Substitutions in a minibinder against a Bacillota cytidine deaminase

Target, cytidine deaminase: MDDRSLFMKAQSVLDNAYAPYSNFKVGAAVLTKSGEVYTGVNVENSSYGATICAERSAILAAISDGKKELDAIAIASSGGEAYPCGICRQFIYEFGDDIRIITGKDPDNLNVHTIKELLPNAFRLKK

Starting binder, 71 residues: GDEEIEELMFRIRRIAMRFMYIRPDPGESDSPEARELRRLLSRLRRGAPHSRNPQLRFLAADIIVHVDREL

Predicted complex (target, then binder):
Amino acid sequence: MDDRSLFMKAQSVLDNAYAPYSNFKVGAAVLTKSGEVYTGVNVENSSYGATICAERSAILAAISDGKKELDAIAIASSGGEAYPCGICRQFIYEFGDDIRIITGKDPDNLNVHTIKELLPNAFRLKK
Amino acid sequence: GDEEIEELMFRIRRIAMRFMYIRPDPGESDSPEARELRRLLSRLRRGAPHSRNPQLRFLAADIIVHVDREL
């Protein structure tokens, strides 16, 4: 699956987001190295810290299905080009240095970064 | 009262979610959004301890900690 198609998958789910407090809807789509696609949306909570971002939702779906090797994550929002927040950058980094983060305003104007590029001085606990 | 605390929490969430997701560089911390978040967080920090509802006090502290780390 190419980056355009993965981003469109992220767009296709974003209206399912549960965002009553911010009205900021985000959809995400994870591509595994074995070729599966998992989607997710942001799910807000009265506890801000319990809020789950779209990219974490999508990764949790992949992990729950036994897929731990991730290739790319596309992120689409209702409010413009979206990048993962700091917590989500660390969450993604847990699974690899080279996971591609695909952002953009629309499928024809994408930007691609590796997670390591988005997390300067990246650090991970030793396994 | 508790209604003012809740309104501050809503206002913070609306700005913070867009600010944190739309900001491409984490080092760009001096923006109108960041300044407004700091003002709202300051008001929440002053007001929330007066609530008699301990769960509301917890939820306010929870927002403060998480948003402040991104600023």
């Amino acid at each position: 699956m190419d980056d355009r198609s993965l981003f469109m998958k992220a767009q296709s789910v974003l209206d399912n987001a549960y965002a009553p407090y911010s009205n900021f809807k985000v959809g995400a789509a994870v591509l595994t190295k074995s070729g599966e696609v998992y989607t997710g949306v942001n799910v807000e909570n009265s506890s801000y810290g319990a809020t789950i971002c779209a990219e974490r939702s999508a990764i949790l779906a992949a992990i729950s299905d036994g897929k731990k090797e991730l290739d790319a994550i596309a992120i689409a929002s209702s409010g413009g080009e979206a990048y993962p927040c700091g917590i989500c950058r660390q969450f993604i980094y847990e699974f690899g240095d080279d996971i591609r983060i695909i952002t953009g305003k629309d499928p024809d104007n994408l930007n691609v970064h590796t997670i390591k590029e988005l997390l300067p001085n990246a650090f991970r606990l030793k396994k | 009262g508790d209604e003012e605390i809740e309104e501050l929490m809503f206002r913070i969430r609306r700005i913070a979610m867009r600010f944190m997701y739309i900001r491409p560089d984490p080092g760009e911390s001096d923006s109108p959004e960041a300044r407004e978040l700091r003002r709202l967080l300051s008001r929440l920090r002053r007001g929330a301890p007066h609530s008699r509802n301990p769960q509301l006090r917890f939820l306010a502290a929870d927002i403060i900690v998480h948003v402040d780390r991104e600023l």

The site on the target is built largely from loops and features several aromatic side chains. In the starting design, helix 1 of the binder lies across target Y21, S22 and F24, and the binder's own Y21 reaches toward target V26, E55, A82 and Y83. Helix 3 covers the target stretch from S46 to G49, and both helices meet target Y48. All structures and binding changes described here are computed rather than measured, and come from a model's assessment of each mutant's predicted interface.

1. D62S is predicted to be severely damaging. In the starting design, binder D62 on helix 3 hydrogen-bonds to target S47 and to the backbone of Y48 and G49. With serine, the model cannot place the binder reliably, so there are no new contacts to read. A carboxylate can accept hydrogen bonds from several directions at once, and a shorter, neutral hydroxyl probably cannot span the same groups. The starting sequence remains the working design.

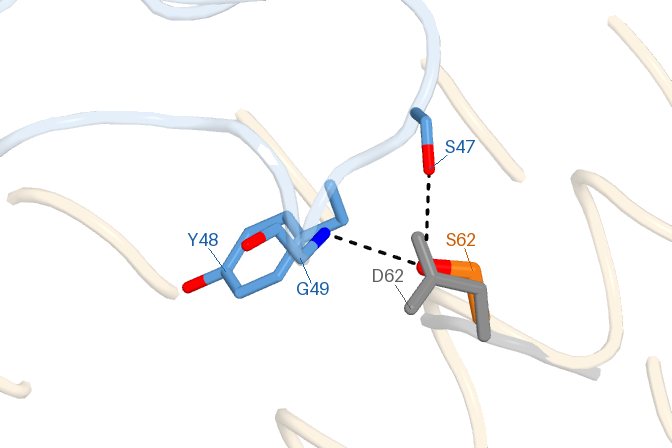
D62S beside target S47, Y48 and G49, with the old side chain in gray, the new one in orange and target residues in blue. The close-ups each come from a single predicted structure, whose polar contacts are dashed; the discussion ignores those that don't recur across predictions.

2. I22L is expected to enhance affinity. In the loop after helix 1, binder I22 touches only target F24, whereas leucine keeps that contact and also reaches G79 and G80. Moving the branch one carbon outward may help the side chain settle against these glycines, whose backbone is easy to approach. Nearby, the backbone of binder P24 gains a hydrogen bond to target R89, which may also contribute. I22L joins the working design.

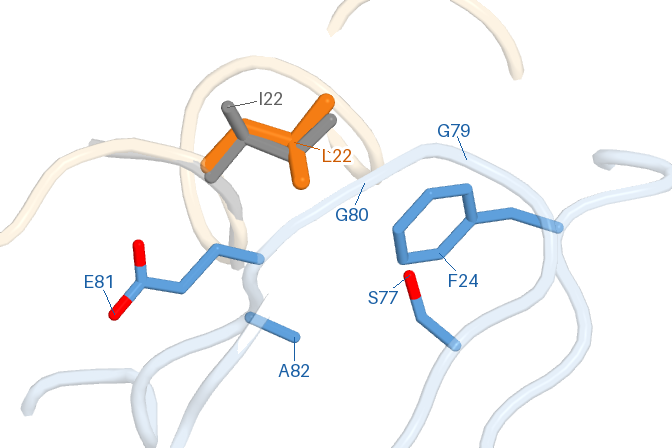
I22L with target F24, G79, G80 and their neighbors.

3. F10E, on helix 1, is predicted to be neutral. The phenylalanine rests against target Y21, while glutamate finds no lasting partner. Binder R14 and L59 also lose contact with target S22 and S46, respectively. In exchange, binder A16 meets target Y48, binder M17 meets target E44, and binder Y21 hydrogen-bonds to the backbone of target A54. These gains plausibly offset the losses, and the working design keeps F10.

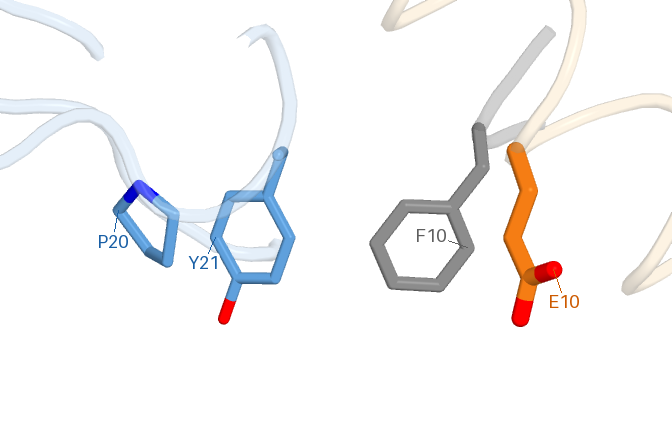
F10E next to target P20 and Y21.

4. With R13E, predicted affinity falls sharply. Binder R13 on helix 1 lies against target Y21 and Y48 and hydrogen-bonds to the backbone of N45 and S46. Glutamate still touches both rings, but it loses those bonds and brings a negative charge close to target E44. Repulsion and the loss of a hydrogen-bond donor are the likely causes, and the contacts gained elsewhere along helix 1 evidently do not compensate. The substitution is dropped.

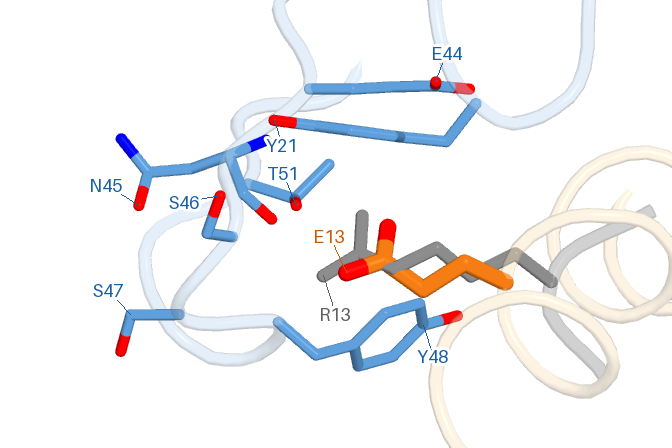
R13E among target Y21, E44, N45, S46 and Y48.

5. R18E+I63M is predicted to be tolerated, with no clear gain. On helix 1, glutamate gives up the contact that binder R18 makes with target F24. On helix 3, methionine leans on target Y48 just as isoleucine does. Binder R13 meanwhile picks up a contact with target S22 and a hydrogen bond to T51. The substitutions could each be neutral or could cancel one another, and neither is carried forward from this mutant.

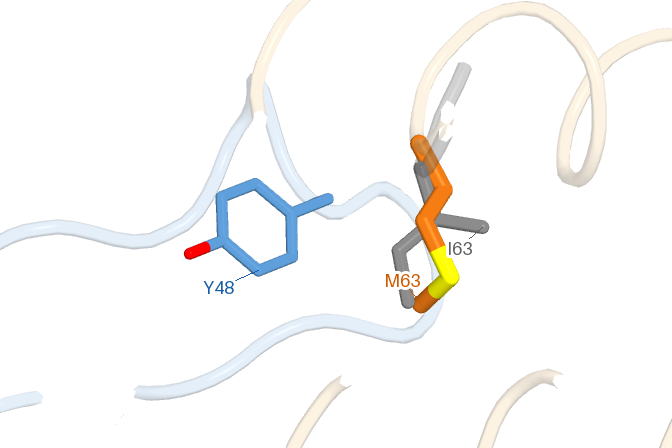
I63M against target Y48.

6. R14W leaves predicted affinity about where it was. Tryptophan at this helix 1 position retains the arginine's contact with target S22 and extends to N23, while binder R18 gains hydrogen bonds to the backbone of both. The added contacts do not explain the flat result, though a large hydrophobic ring may gain little from such a polar patch. R14 stays.

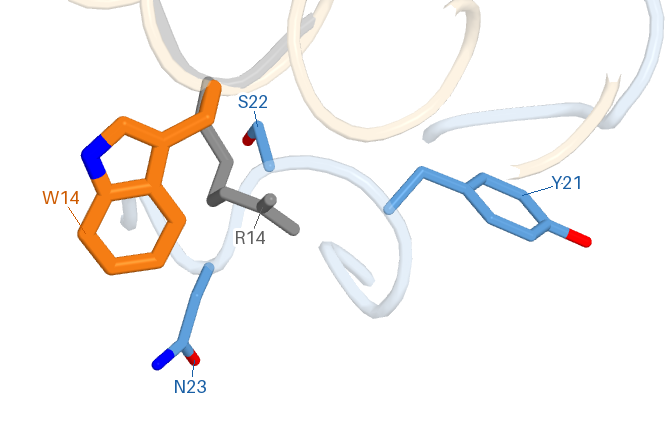
R14W alongside target Y21, S22 and N23.

7. The predicted effect of P26Y+H66Y is negative. In the binder loop, Y26 touches target R89 as the proline does. On helix 3, Y66 preserves the histidine's contacts with target Y48 and G49 and adds I87. Nothing in these contacts accounts for the decline. Removing a proline may loosen the loop, or the larger ring at 66 may fit less comfortably, but the two effects cannot be separated. Both substitutions are set aside.

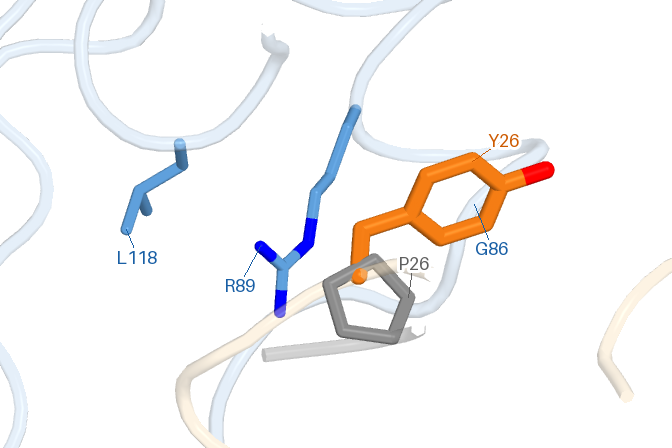
P26Y near target G86, R89 and L118.

8. P24K is predicted to be beneficial. Binder P24, in the loop after helix 1, touches target Y83 and forms a backbone hydrogen bond to R89. Lysine keeps both interactions and stretches on to target H113 and L118, although binder L22 loses touch with target G79. No salt bridge appears, so the benefit more likely comes from the long aliphatic part of lysine covering additional surface than from its charge. The working design now carries I22L+P24K.

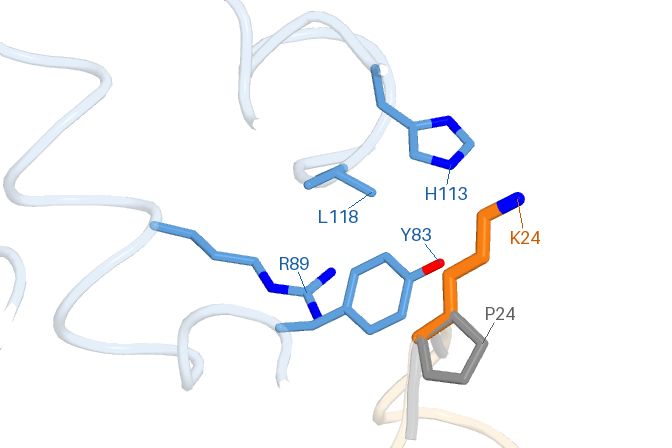
P24K with target Y83, R89, H113 and L118.

9. Predicted affinity rises with R13Y+I63M. Like the arginine, binder Y13 contacts target Y21 and Y48 and hydrogen-bonds to the backbone of N45. It loses the bond to target S46, forms one to T51 and also lies against E44. Tyrosine seems suited to this spot, offering a ring to the aromatic neighbors and a hydroxyl to the polar ones. Binder M63 maintains the contact with target Y48. The contact changes center on position 13, but neither substitution is tested alone, so the credit belongs to the pair. Both enter the working design.

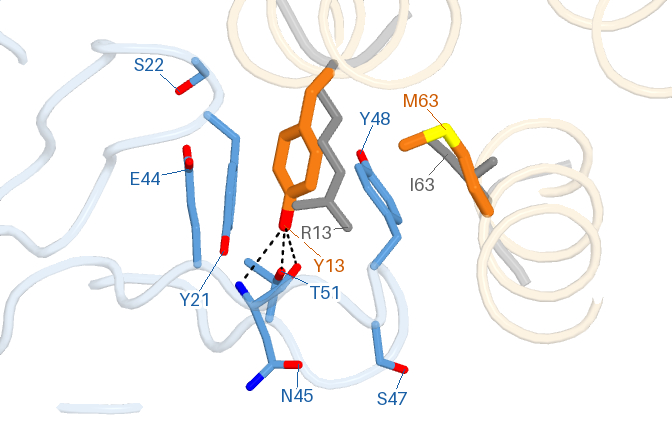
R13Y+I63M amid target Y21, E44, N45, Y48 and T51.

10. L8I is expected to have little effect on affinity. Neither leucine nor isoleucine at this helix 1 position makes a persistent contact with the target. An exchange between similar hydrophobic residues outside the interface presumably leaves the binding surface intact. The working design retains L8.

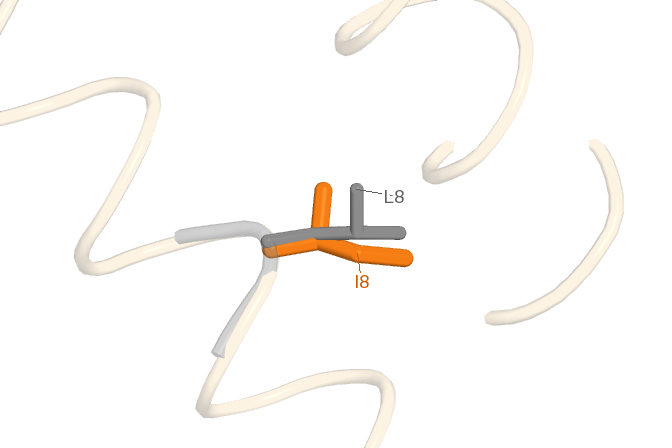
L8I on the binder, with no target residue close enough to be drawn.

11. Y13A is predicted to be deleterious. Alanine still touches target Y21, but the contacts with E44 and Y48 disappear, along with the hydrogen bonds to N45 and T51. Binder A16 also parts from target Y48. Taken with R13E, this suggests that position 13 needs both reach and a group that can donate a hydrogen bond, which arginine and tyrosine each supply. Y13 is kept.

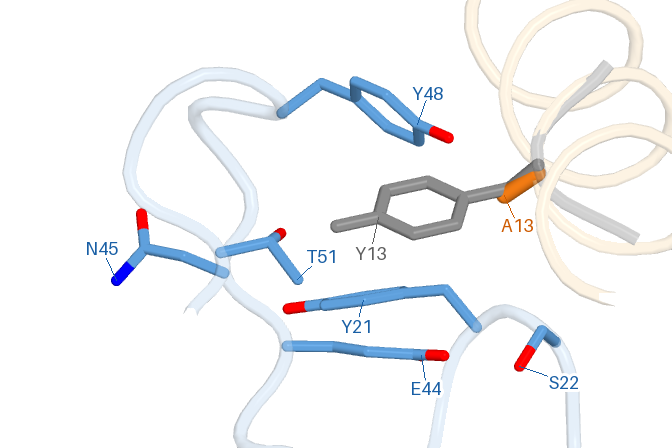
Y13A facing target Y21, E44, N45, Y48 and T51.

12. For F19R, the predicted effect is negligible. Neither side chain engages the target consistently from this point on helix 1, which probably explains why so large a change in chemistry matters so little. There are small shifts nearby, as binder M20 gains a contact with target C85 and binder Y21 loses its packing against target E55. The substitution is not adopted.

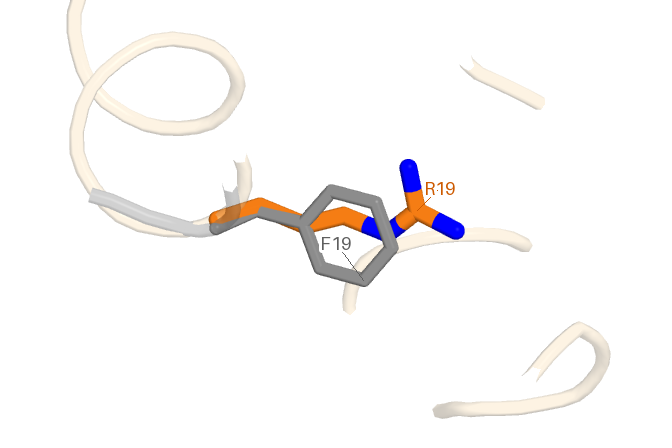
F19R on the binder, with no target residue near enough to show.

13. Y21M+D62L is expected to reduce affinity greatly. Binder Y21, at the end of helix 1, sits among target F24, V26, E55 and A82 and hydrogen-bonds to E55 and the backbone of A54. Methionine keeps target F24, V26 and the main-chain hydrogen bond with Y83, and now lies along Y83, P84 and C85, but the bonds to A54 and E55 are gone. On helix 3, leucine only grazes target S47 and makes none of the aspartate's hydrogen bonds. Binder A16 also loses target Y48. Stripping polar groups from both positions is the likely cause, although D62S suggests that losing D62 could suffice, so the cost of Y21M itself is unknown. Neither is retained.

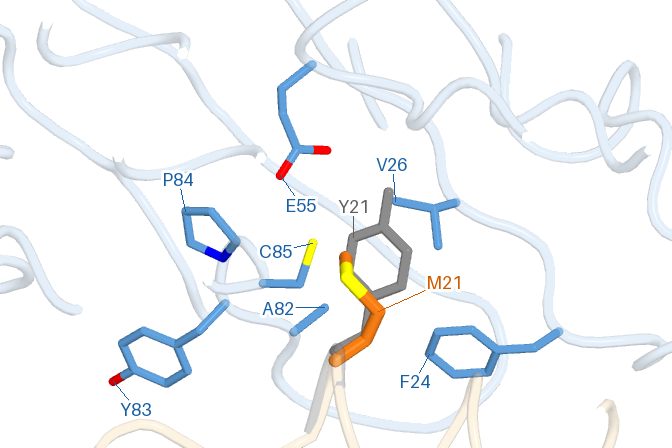
Y21M surrounded by target F24, V26, E55, A82, Y83, P84 and C85.

14. M20A is predicted to be tolerated. Binder M20 on helix 1 rests on target Y48, whereas alanine makes only marginal contact with Y83, P84 and C85. Target Y48 has other partners on both binder helices, which may make the methionine dispensable. With no gain predicted, the working design keeps M20.

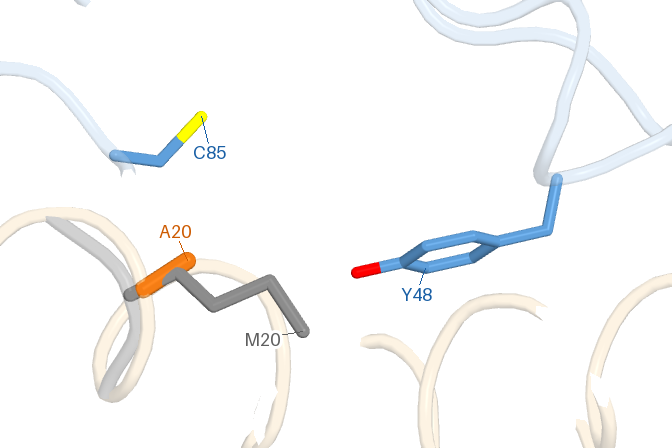
M20A with target Y48 and C85.

15. Predicted affinity holds steady with E70T. Binder E70, near the end of helix 3, hydrogen-bonds to the backbone of target G86, and threonine has no stable contact to replace that bond. So close to the chain terminus, the interaction may be mobile and open to competition from water, and therefore worth little. E70 remains in place.

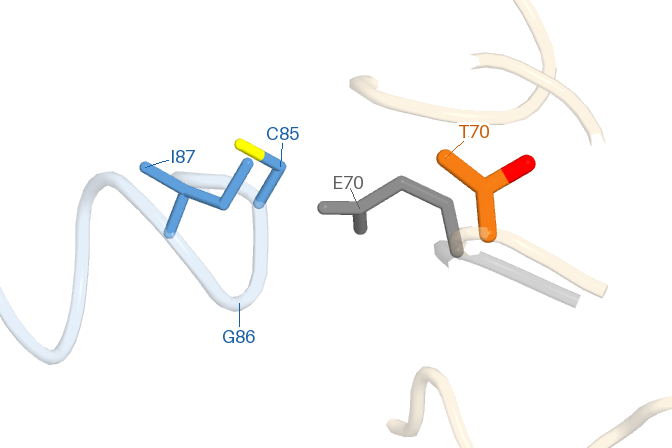
E70T close to target C85, G86 and I87.

16. F58V is predicted to be neutral. The phenylalanine on helix 3 only brushes target S47, and the smaller valine falls out of regular contact. The ring appears to add little to the interface, so there is little to lose by removing it. The working design is unchanged.

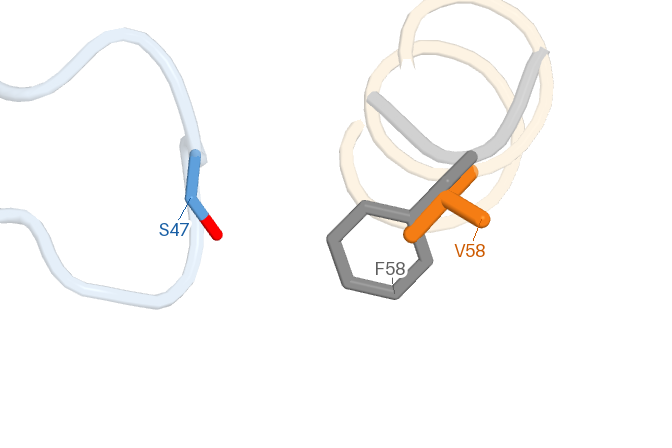
F58V near target S47.

17. F58N brings no appreciable change in predicted affinity. Asparagine, like valine, loses the glancing contact with target S47, and its amide finds no lasting hydrogen-bond partner on the target. Aromatic, small hydrophobic and polar side chains thus fare alike, consistent with a position at the rim of the interface. F58 is retained.

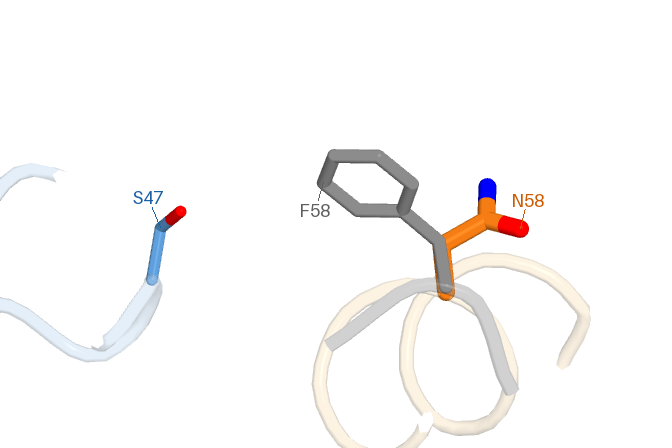
F58N near target S47.

18. The predicted effect of D62Y is strongly negative. Tyrosine lies against target G49 but reproduces none of the aspartate's hydrogen bonds to S47 or the backbone of Y48 and G49. Small serine and bulky tyrosine both do badly here, as does the mutant containing leucine. The common factor appears to be loss of a compact carboxylate that fits this stretch of the target. D62 stays.

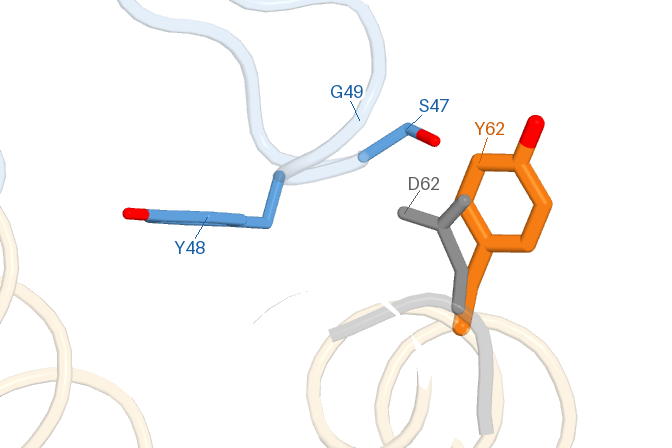
D62Y beside target S47, Y48 and G49.

The best design overall is the working design reached with mutant 9, which carries R13Y+I22L+P24K+I63M. Its interface is modelled with confidence, and its predicted affinity is far better than that of the starting binder.

Final binder: GDEEIEELMFRIYRIAMRFMYLRKDPGESDSPEARELRRLLSRLRRGAPHSRNPQLRFLAADMIVHVDREL

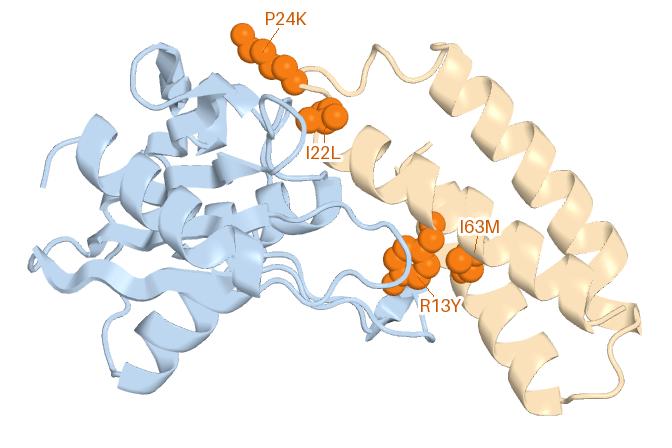
The whole final complex, with the target in pale blue, the binder in pale orange and the side chains that differ from the start as orange spheres.

The predictions favor a binder that combines well-placed hydrogen bonds with packing around the target's aromatic residues. The clearest preference is for aspartate at binder position 62, bonded to target S47 and the backbone of Y48 and G49. Position 13 favors a large hydrogen-bond donor that can lie against target Y21 and Y48 and reach the backbone of N45. Tyrosine there, paired with methionine at 63, does best among the combinations tried. Binder Y21 is also worth preserving for its bonds to target A54 and E55, though it is never changed alone.

In the loop after helix 1, the predictions favor leucine at 22, against target F24 and G80, and a long side chain such as lysine at 24, reaching target Y83, H113 and L118 while the loop backbone bonds to R89. Binder positions 8, 10, 14, 19, 20, 58 and 70 accept the single substitutions tried, without predicted gain. The changes to avoid are replacing the carboxylate at 62, putting an acidic residue at 13 beside target E44, trimming that position to alanine, and introducing tyrosines at 26 and 66 together.